Designing a minibinder against a bacterial DUF5675 domain-containing protein

The target was a bacterial DUF5675 domain-containing protein: MTVHDFPRETLTLKRIRSGDDGVFGHLFRSKEQLGVTCEDPWNDNRRGKSCIPTGRYLCVPHSGTKYKGVWEVNGVPGRSAILIHAGYTIDDTQGCILVGQTFGYLSEKPAVLNSRLTLAKLKKLLPDQFILGIQDATNLKPSKE

The starting binder: MTQEEINELRELAAKSGSDDELFIAVLERYKKYADNIGMYESENGWFLAIRKDGKEIARIRLR

The predicted pose of the binder on its target:
Amino acid sequence: MTVHDFPRETLTLKRIRSGDDGVFGHLFRSKEQLGVTCEDPWNDNRRGKSCIPTGRYLCVPHSGTKYKGVWEVNGVPGRSAILIHAGYTIDDTQGCILVGQTFGYLSEKPAVLNSRLTLAKLKKLLPDQFILGIQDATNLKPSKE
Amino acid sequence: MTQEEINELRELAAKSGSDDELFIAVLERYKKYADNIGMYESENGWFLAIRKDGKEIARIRLR
Repeated sequence: MTVHDFPRETLTLKRIRSGDDGVFGHLFRSKEQLGVTCEDPWNDNRRGKSCIPTGRYLCVPHSGTKYKGVWEVNGVPGRSAILIHAGYTIDDTQGCILVGQTFGYLSEKPAVLNSRLTLAKLKKLLPDQFILGIQDATNLKPSKE
Repeated sequence: MTQEEINELRELAAKSGSDDELFIAVLERYKKYADNIGMYESENGWFLAIRKDGKEIARIRLR
């Protein structure tokens, strides 16, 4: 890191579809799509049940033992241990952000696919820290919250 | 946080041309005092959340 400033690397998570089986989005670095995402439906930012509010967050390496090689999303109001990690459907996370290469289905549930491969690719492409901007474009209106 | 610090943040928010620029500026000023910082939208406005030692020590409305 050449400067002690925070990195200027910013990723955009653009949520494009929301339903009972998940909130799905695109993950961009500038205009380049790096992957797709799956999050829990919005449920009033409830711990373990809801995706996190739209906004800007700093992502840092997670130092836990259960999940290795993942980022933690810092600064989320009323939340802790929000991770960017591998998984396929909302059954695989409680409030975290799952990454994948493409959208698909598993057992008739909407899913992100090739999640572990995608996480490994991101670890090679991205710095240890980056800014994550989360936008809601599910119906062309700002999220109620 | 002091009222002076809150006023400075609100002035910065009013001057900033983008949310990305604002967040970077907030991190530059406050990272050394905090474990993490987030800026988020709610139905009640835009807020800055600052955490230290595993606890939220501030939640400040920016606009």

Every structure and outcome here was predicted by computer, and nothing was measured in the lab.

1. The first step made E41Q and R59I in the starting binder. E41, on strand 1, had hydrogen-bonded to target T54, partly backbone to backbone, while R59 had no lasting contact. The variant ranked lower than its parent (the best design so far) and could not be placed reliably on the target. Glutamine keeps the backbone but loses the charge, which may have weakened the bonding, though R59I could also have been responsible.

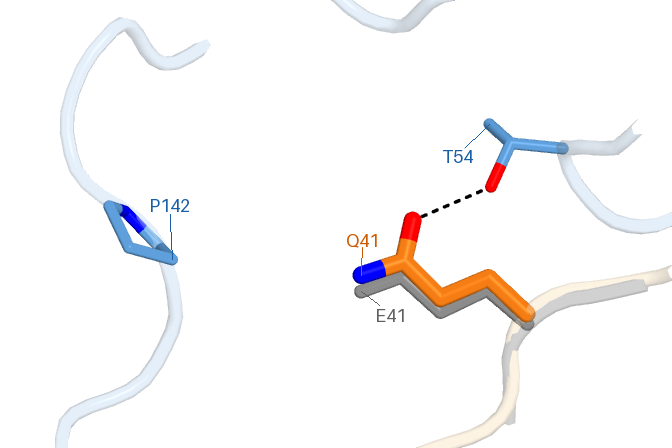
E41Q beside target T54 and P142, with the old side chain gray, the new one orange and target residues blue. Dashes in these pictures mark polar contacts in a single prediction; the text follows the consensus of the predictions, so the two can differ.

2. Next came D19F, Y40F and S42D. Binder Y40 had rested against target Y57 and P77, D19 had grazed target R56, and S42 had no regular partner. The modelled interface deteriorated sharply, leaving the binder's position uncertain. A missing hydroxyl, a bulky new ring and a relocated negative charge were all possible causes.

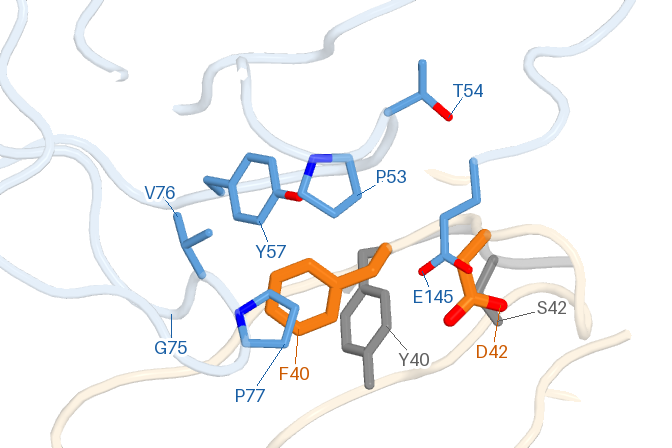
Y40F and S42D, overlaid on the parent's pose, near target Y57, P77 and E145.

3. D20A, E41H and S42L changed the binder's salt-bridge partner for target R56, its link to target T54 and an unengaged loop residue. This design was far inferior by the score, with no dependable docking position. Alanine cannot pair with arginine's positive charge, so losing the bridge plausibly contributed.

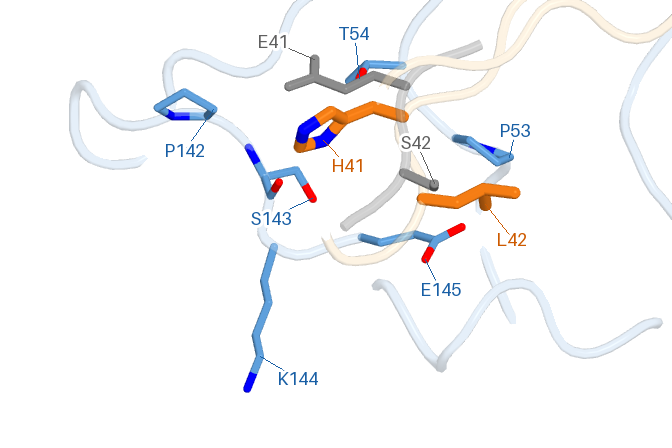
E41H and S42L, overlaid on the parent's pose, near target P53, T54 and K144.

4. F23M and L27I altered binder helix 2, where F23 had pressed against target R56, Y57 and I131, and L27 against target F6 and I131. The pair ranked lower, and its placement was unreliable. Both replacements were still hydrophobic, suggesting that shape mattered here: methionine lacks the flat ring, and isoleucine branches closer to the backbone than leucine.

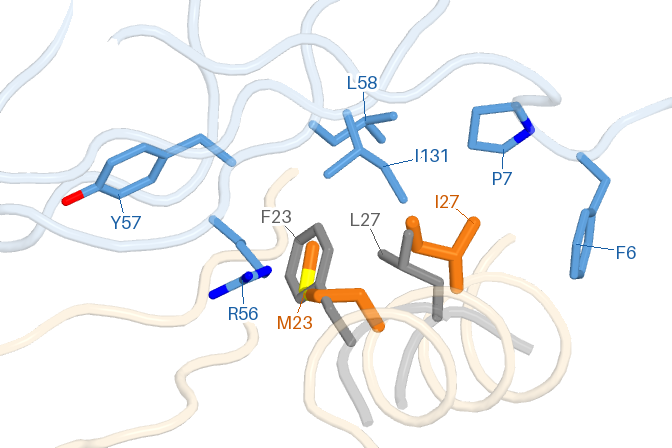
F23M and L27I with target F6, R56, Y57 and I131.

5. This step combined Y40V, A49Q and R51E. Only Y40 had made consistent contact, with target Y57 and P77. The modelled interface deteriorated. Yet V40 kept those neighbours and added target P53, Q49 met target P77, and E51 brushed target P77 and G78. Valine may have filled the space less well than tyrosine, but the contacts alone did not explain the decline.

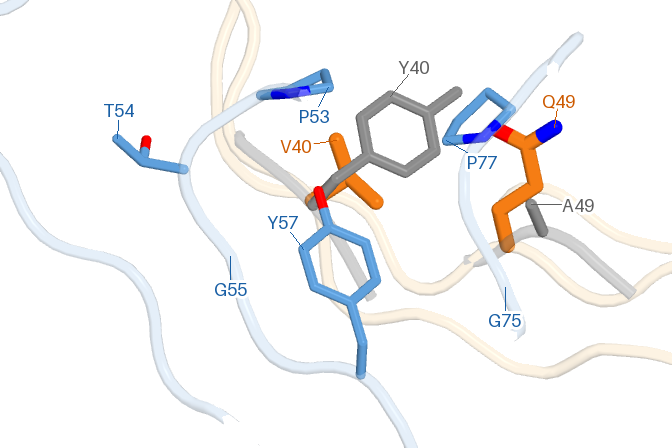
Y40V and A49Q with target P53, Y57 and P77.

6. K31L and N36S followed. Binder K31 had only skimmed target F6 and Q129, whereas N36 had lain against target N74 and G75, hydrogen-bonding to the latter's backbone. The modelled interface improved greatly, and this design became the parent. L31 settled against target L58, while S36 touched its old partners only lightly. Leucine probably suited this hydrophobic patch better than charged lysine, although neither mutation was tested alone.

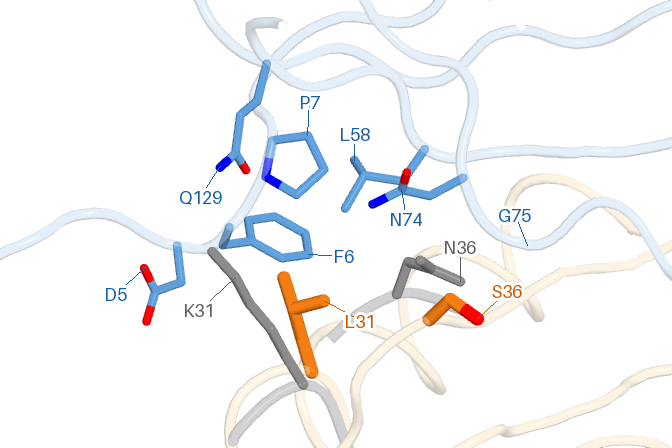
K31L and N36S with target F6, L58, N74 and G75.

7. I24T and L27F replaced binder residues that both leaned on target F6, with L27 also reaching target I131. The variant ranked far lower, and no trustworthy arrangement emerged. Threonine may have been too polar for this greasy surface, or phenylalanine too large for the space.

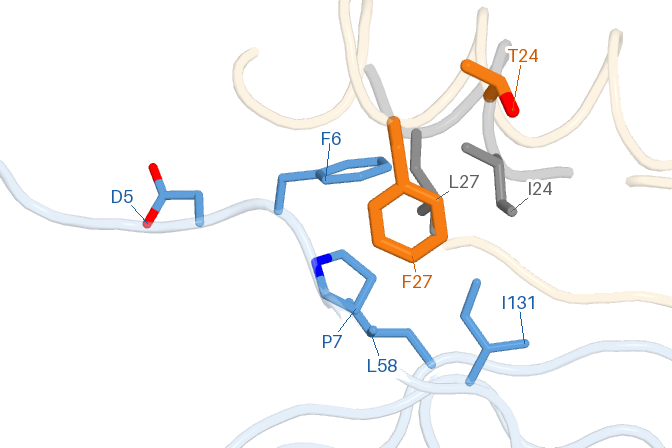
L27F and I24T, overlaid on the parent's pose, near target F6, L58 and I131.

8. A49N and R51K changed strand 2 positions that had no persistent hold on the target. The ranking was essentially unchanged, so the parent stayed. N49 now met target G75, and K51 hydrogen-bonded to the backbone of target V76 and R79. Binder D35 and S36 gained bonds to target N74 and G75, but L31 left target L58. Gains and losses may have cancelled out.

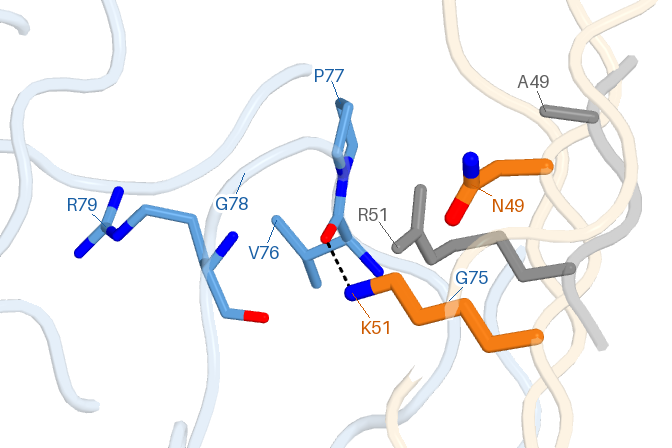
R51K and A49N with target residues G75 through R79.

9. The next mutations were D19E and E43Q. Binder D19 had lightly touched target R56, while E43 had paired backbones with target S143 and rested on target K144. The result was inferior by the score. E19 still grazed its partner and Q43 disengaged, although binder E28 gained a salt bridge to target R8 and S36 settled against target N74. These mixed changes pointed to no clear cause.

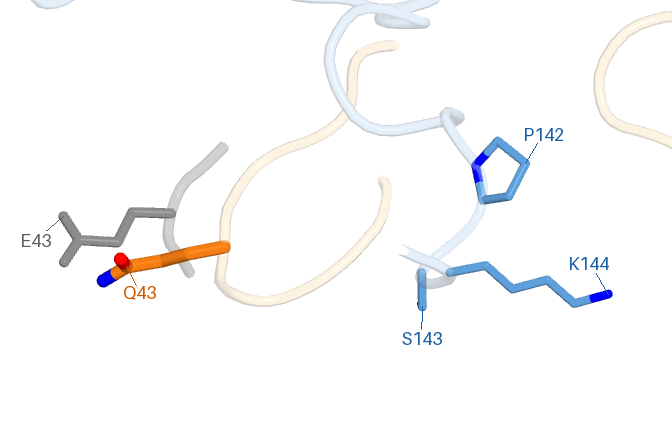
E43Q with target P142, S143 and K144.

10. F23E, L27K and M39Y came together. Binder F23 and L27 had covered target F6, R56, Y57 and I131, and M39 had lain along target R56, bonded backbone to backbone. The design fell far down the ranking, without a credible placement. Burying charges against hydrophobic residues is costly, which probably contributed, though the larger tyrosine could have interfered too.

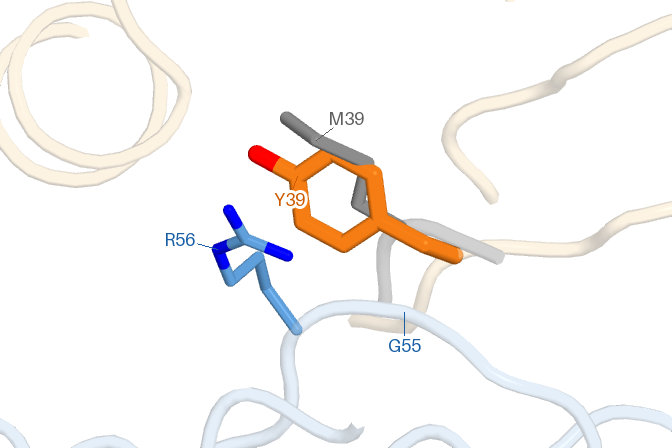
M39Y, overlaid on the parent's pose, near target G55 and R56.

11. This step introduced D20S, E41D and K55E. Binder D20 had bridged to target R56, E41 had bonded to target T54, and K55 had no stable contact. The modelled interface deteriorated badly, and the binder's location became unclear. Serine lacks the charge for a salt bridge and aspartate has less reach than glutamate, so either polar anchor may have suffered.

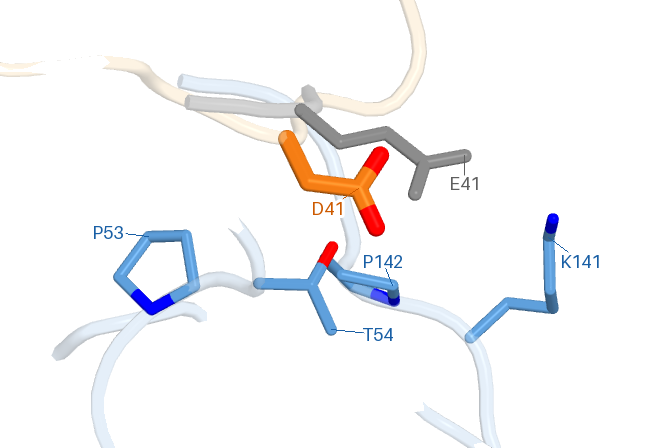
E41D, overlaid on the parent's pose, near target T54, K141 and P142.

12. I24V shortened a binder side chain that had touched target F6, and E43K reversed the charge beside target S143 and K144. The variant ranked about level with the parent and was not kept. V24 only brushed target I131, and K43 held no regular contact. The old contacts therefore seemed dispensable, making the loss of E43's contacts a doubtful explanation for step 9.

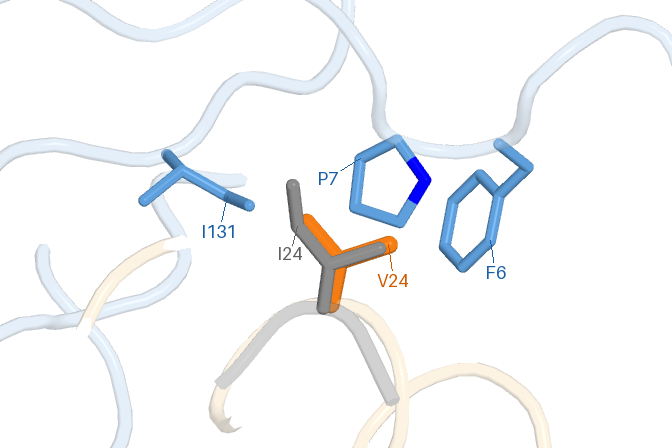
I24V with target F6, P7 and I131.

13. A49N and R51K returned, now with L48A. None of these binder positions had consistently touched the target in the parent. The combination was superior by the score and became the new parent. N49 lay against target G75 and P77 and bonded to the G75 backbone, while K51 bonded to the backbone of target V76 and R79. Binder F23 and L27 reached target L58 as L31 moved from it to target F6. Only L48A distinguished this design from step 8, and A48 made no lasting contact, so it probably helped indirectly, perhaps by adjusting the binder's own packing.

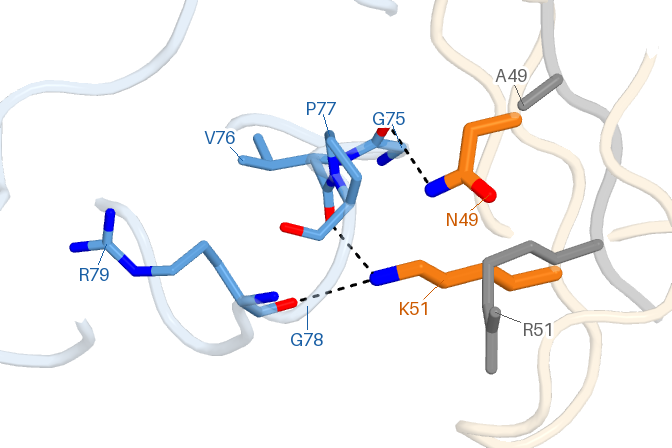
R51K and A49N with target G75, V76, P77 and R79.

14. D19G, F23I and E41Q were tried next. Binder D19 had skimmed target R56, F23 had nestled among target R56, Y57, L58 and I131, and E41 had bonded to target T54. The variant ranked much lower and had no convincing position. Losing the aromatic ring or glutamate's charge could have been responsible, as could glycine loosening helix 2.

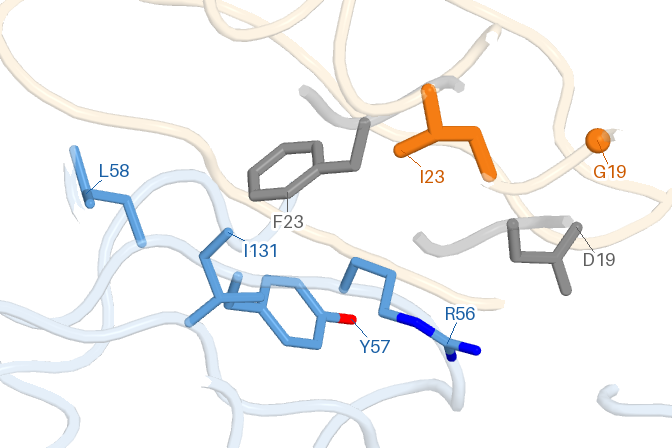
F23I and D19G, overlaid on the parent's pose, near target R56, Y57, L58 and I131.

15. V26I, W46L and R59N followed. Binder W46 had rested on target G55, R59 had grazed target P77, and V26 had no regular partner. The modelled interface improved, and all three mutations passed into the parent. None of the new residues kept in touch with the target, and hydrogen bonds from N49 to target G75 and K51 to target R79 disappeared. The contacts did not explain the gain, which may have arisen within the binder's fold.

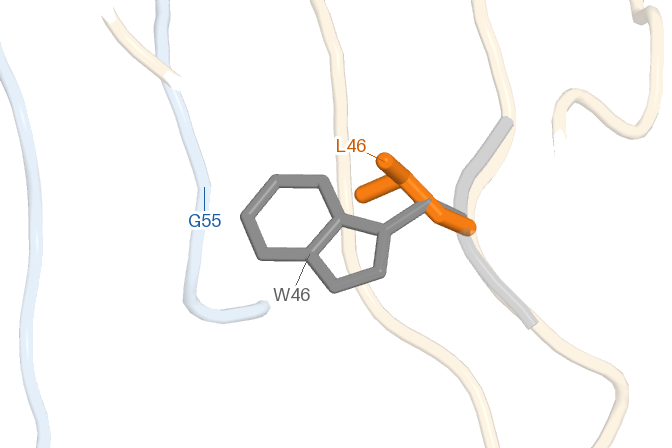
W46L beside target G55.

16. E5Q and D53N swapped acids for amides in binder helix 1 and a loop, at positions outside the interface. The ranking hardly moved, and the parent was retained. Neither new residue engaged the target, which probably explained the indifference.

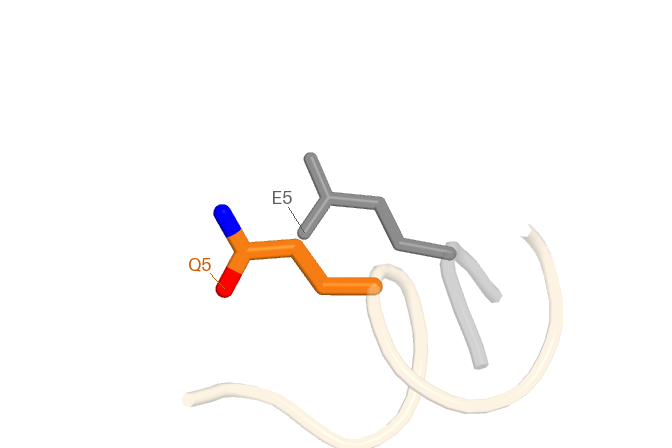
E5Q, with no target residue close enough to draw.

The best design came from step 15 and ranked far higher than the start, with a confidently predicted interface. It carried V26I, K31L, N36S, W46L, L48A, A49N, R51K and R59N.

Its sequence: MTQEEINELRELAAKSGSDDELFIAILERYLKYADSIGMYESENGLFANIKKDGKEIANIRLR

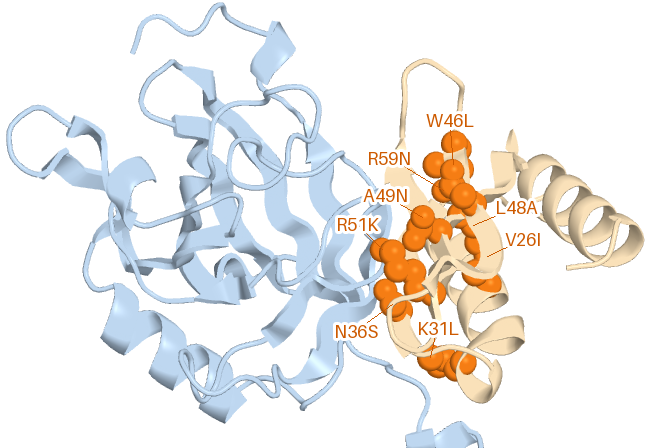
The whole final complex, with the target pale blue, the binder pale orange and side chains that differ from the start as orange spheres.

Against this target, the predictions favored a paired strand supported by a hydrophobic helix face. Binder I37, M39 and E41 bonded backbone to backbone with target L58, R56 and T54, while aromatic Y40 covered target P53, Y57 and P77. On the binder's helix, the favored residues were phenylalanine at 23 and leucines at 27 and 31, facing the patch around target F6 and I131, with isoleucine or valine at 24.

Around that core, the best model kept acidic D20 opposite target R56 and glutamate at binder position 41. Polar binder residues D35, S36, N49 and K51 lined the target from N74 to P77. The predictions disfavored designs that put charges on the hydrophobic face, reshaped F23 or L27, or replaced D20, Y40 or E41, although each such mutation came with others. Extra contacts alone did not ensure a higher rank, and positions away from the interface also appeared to matter.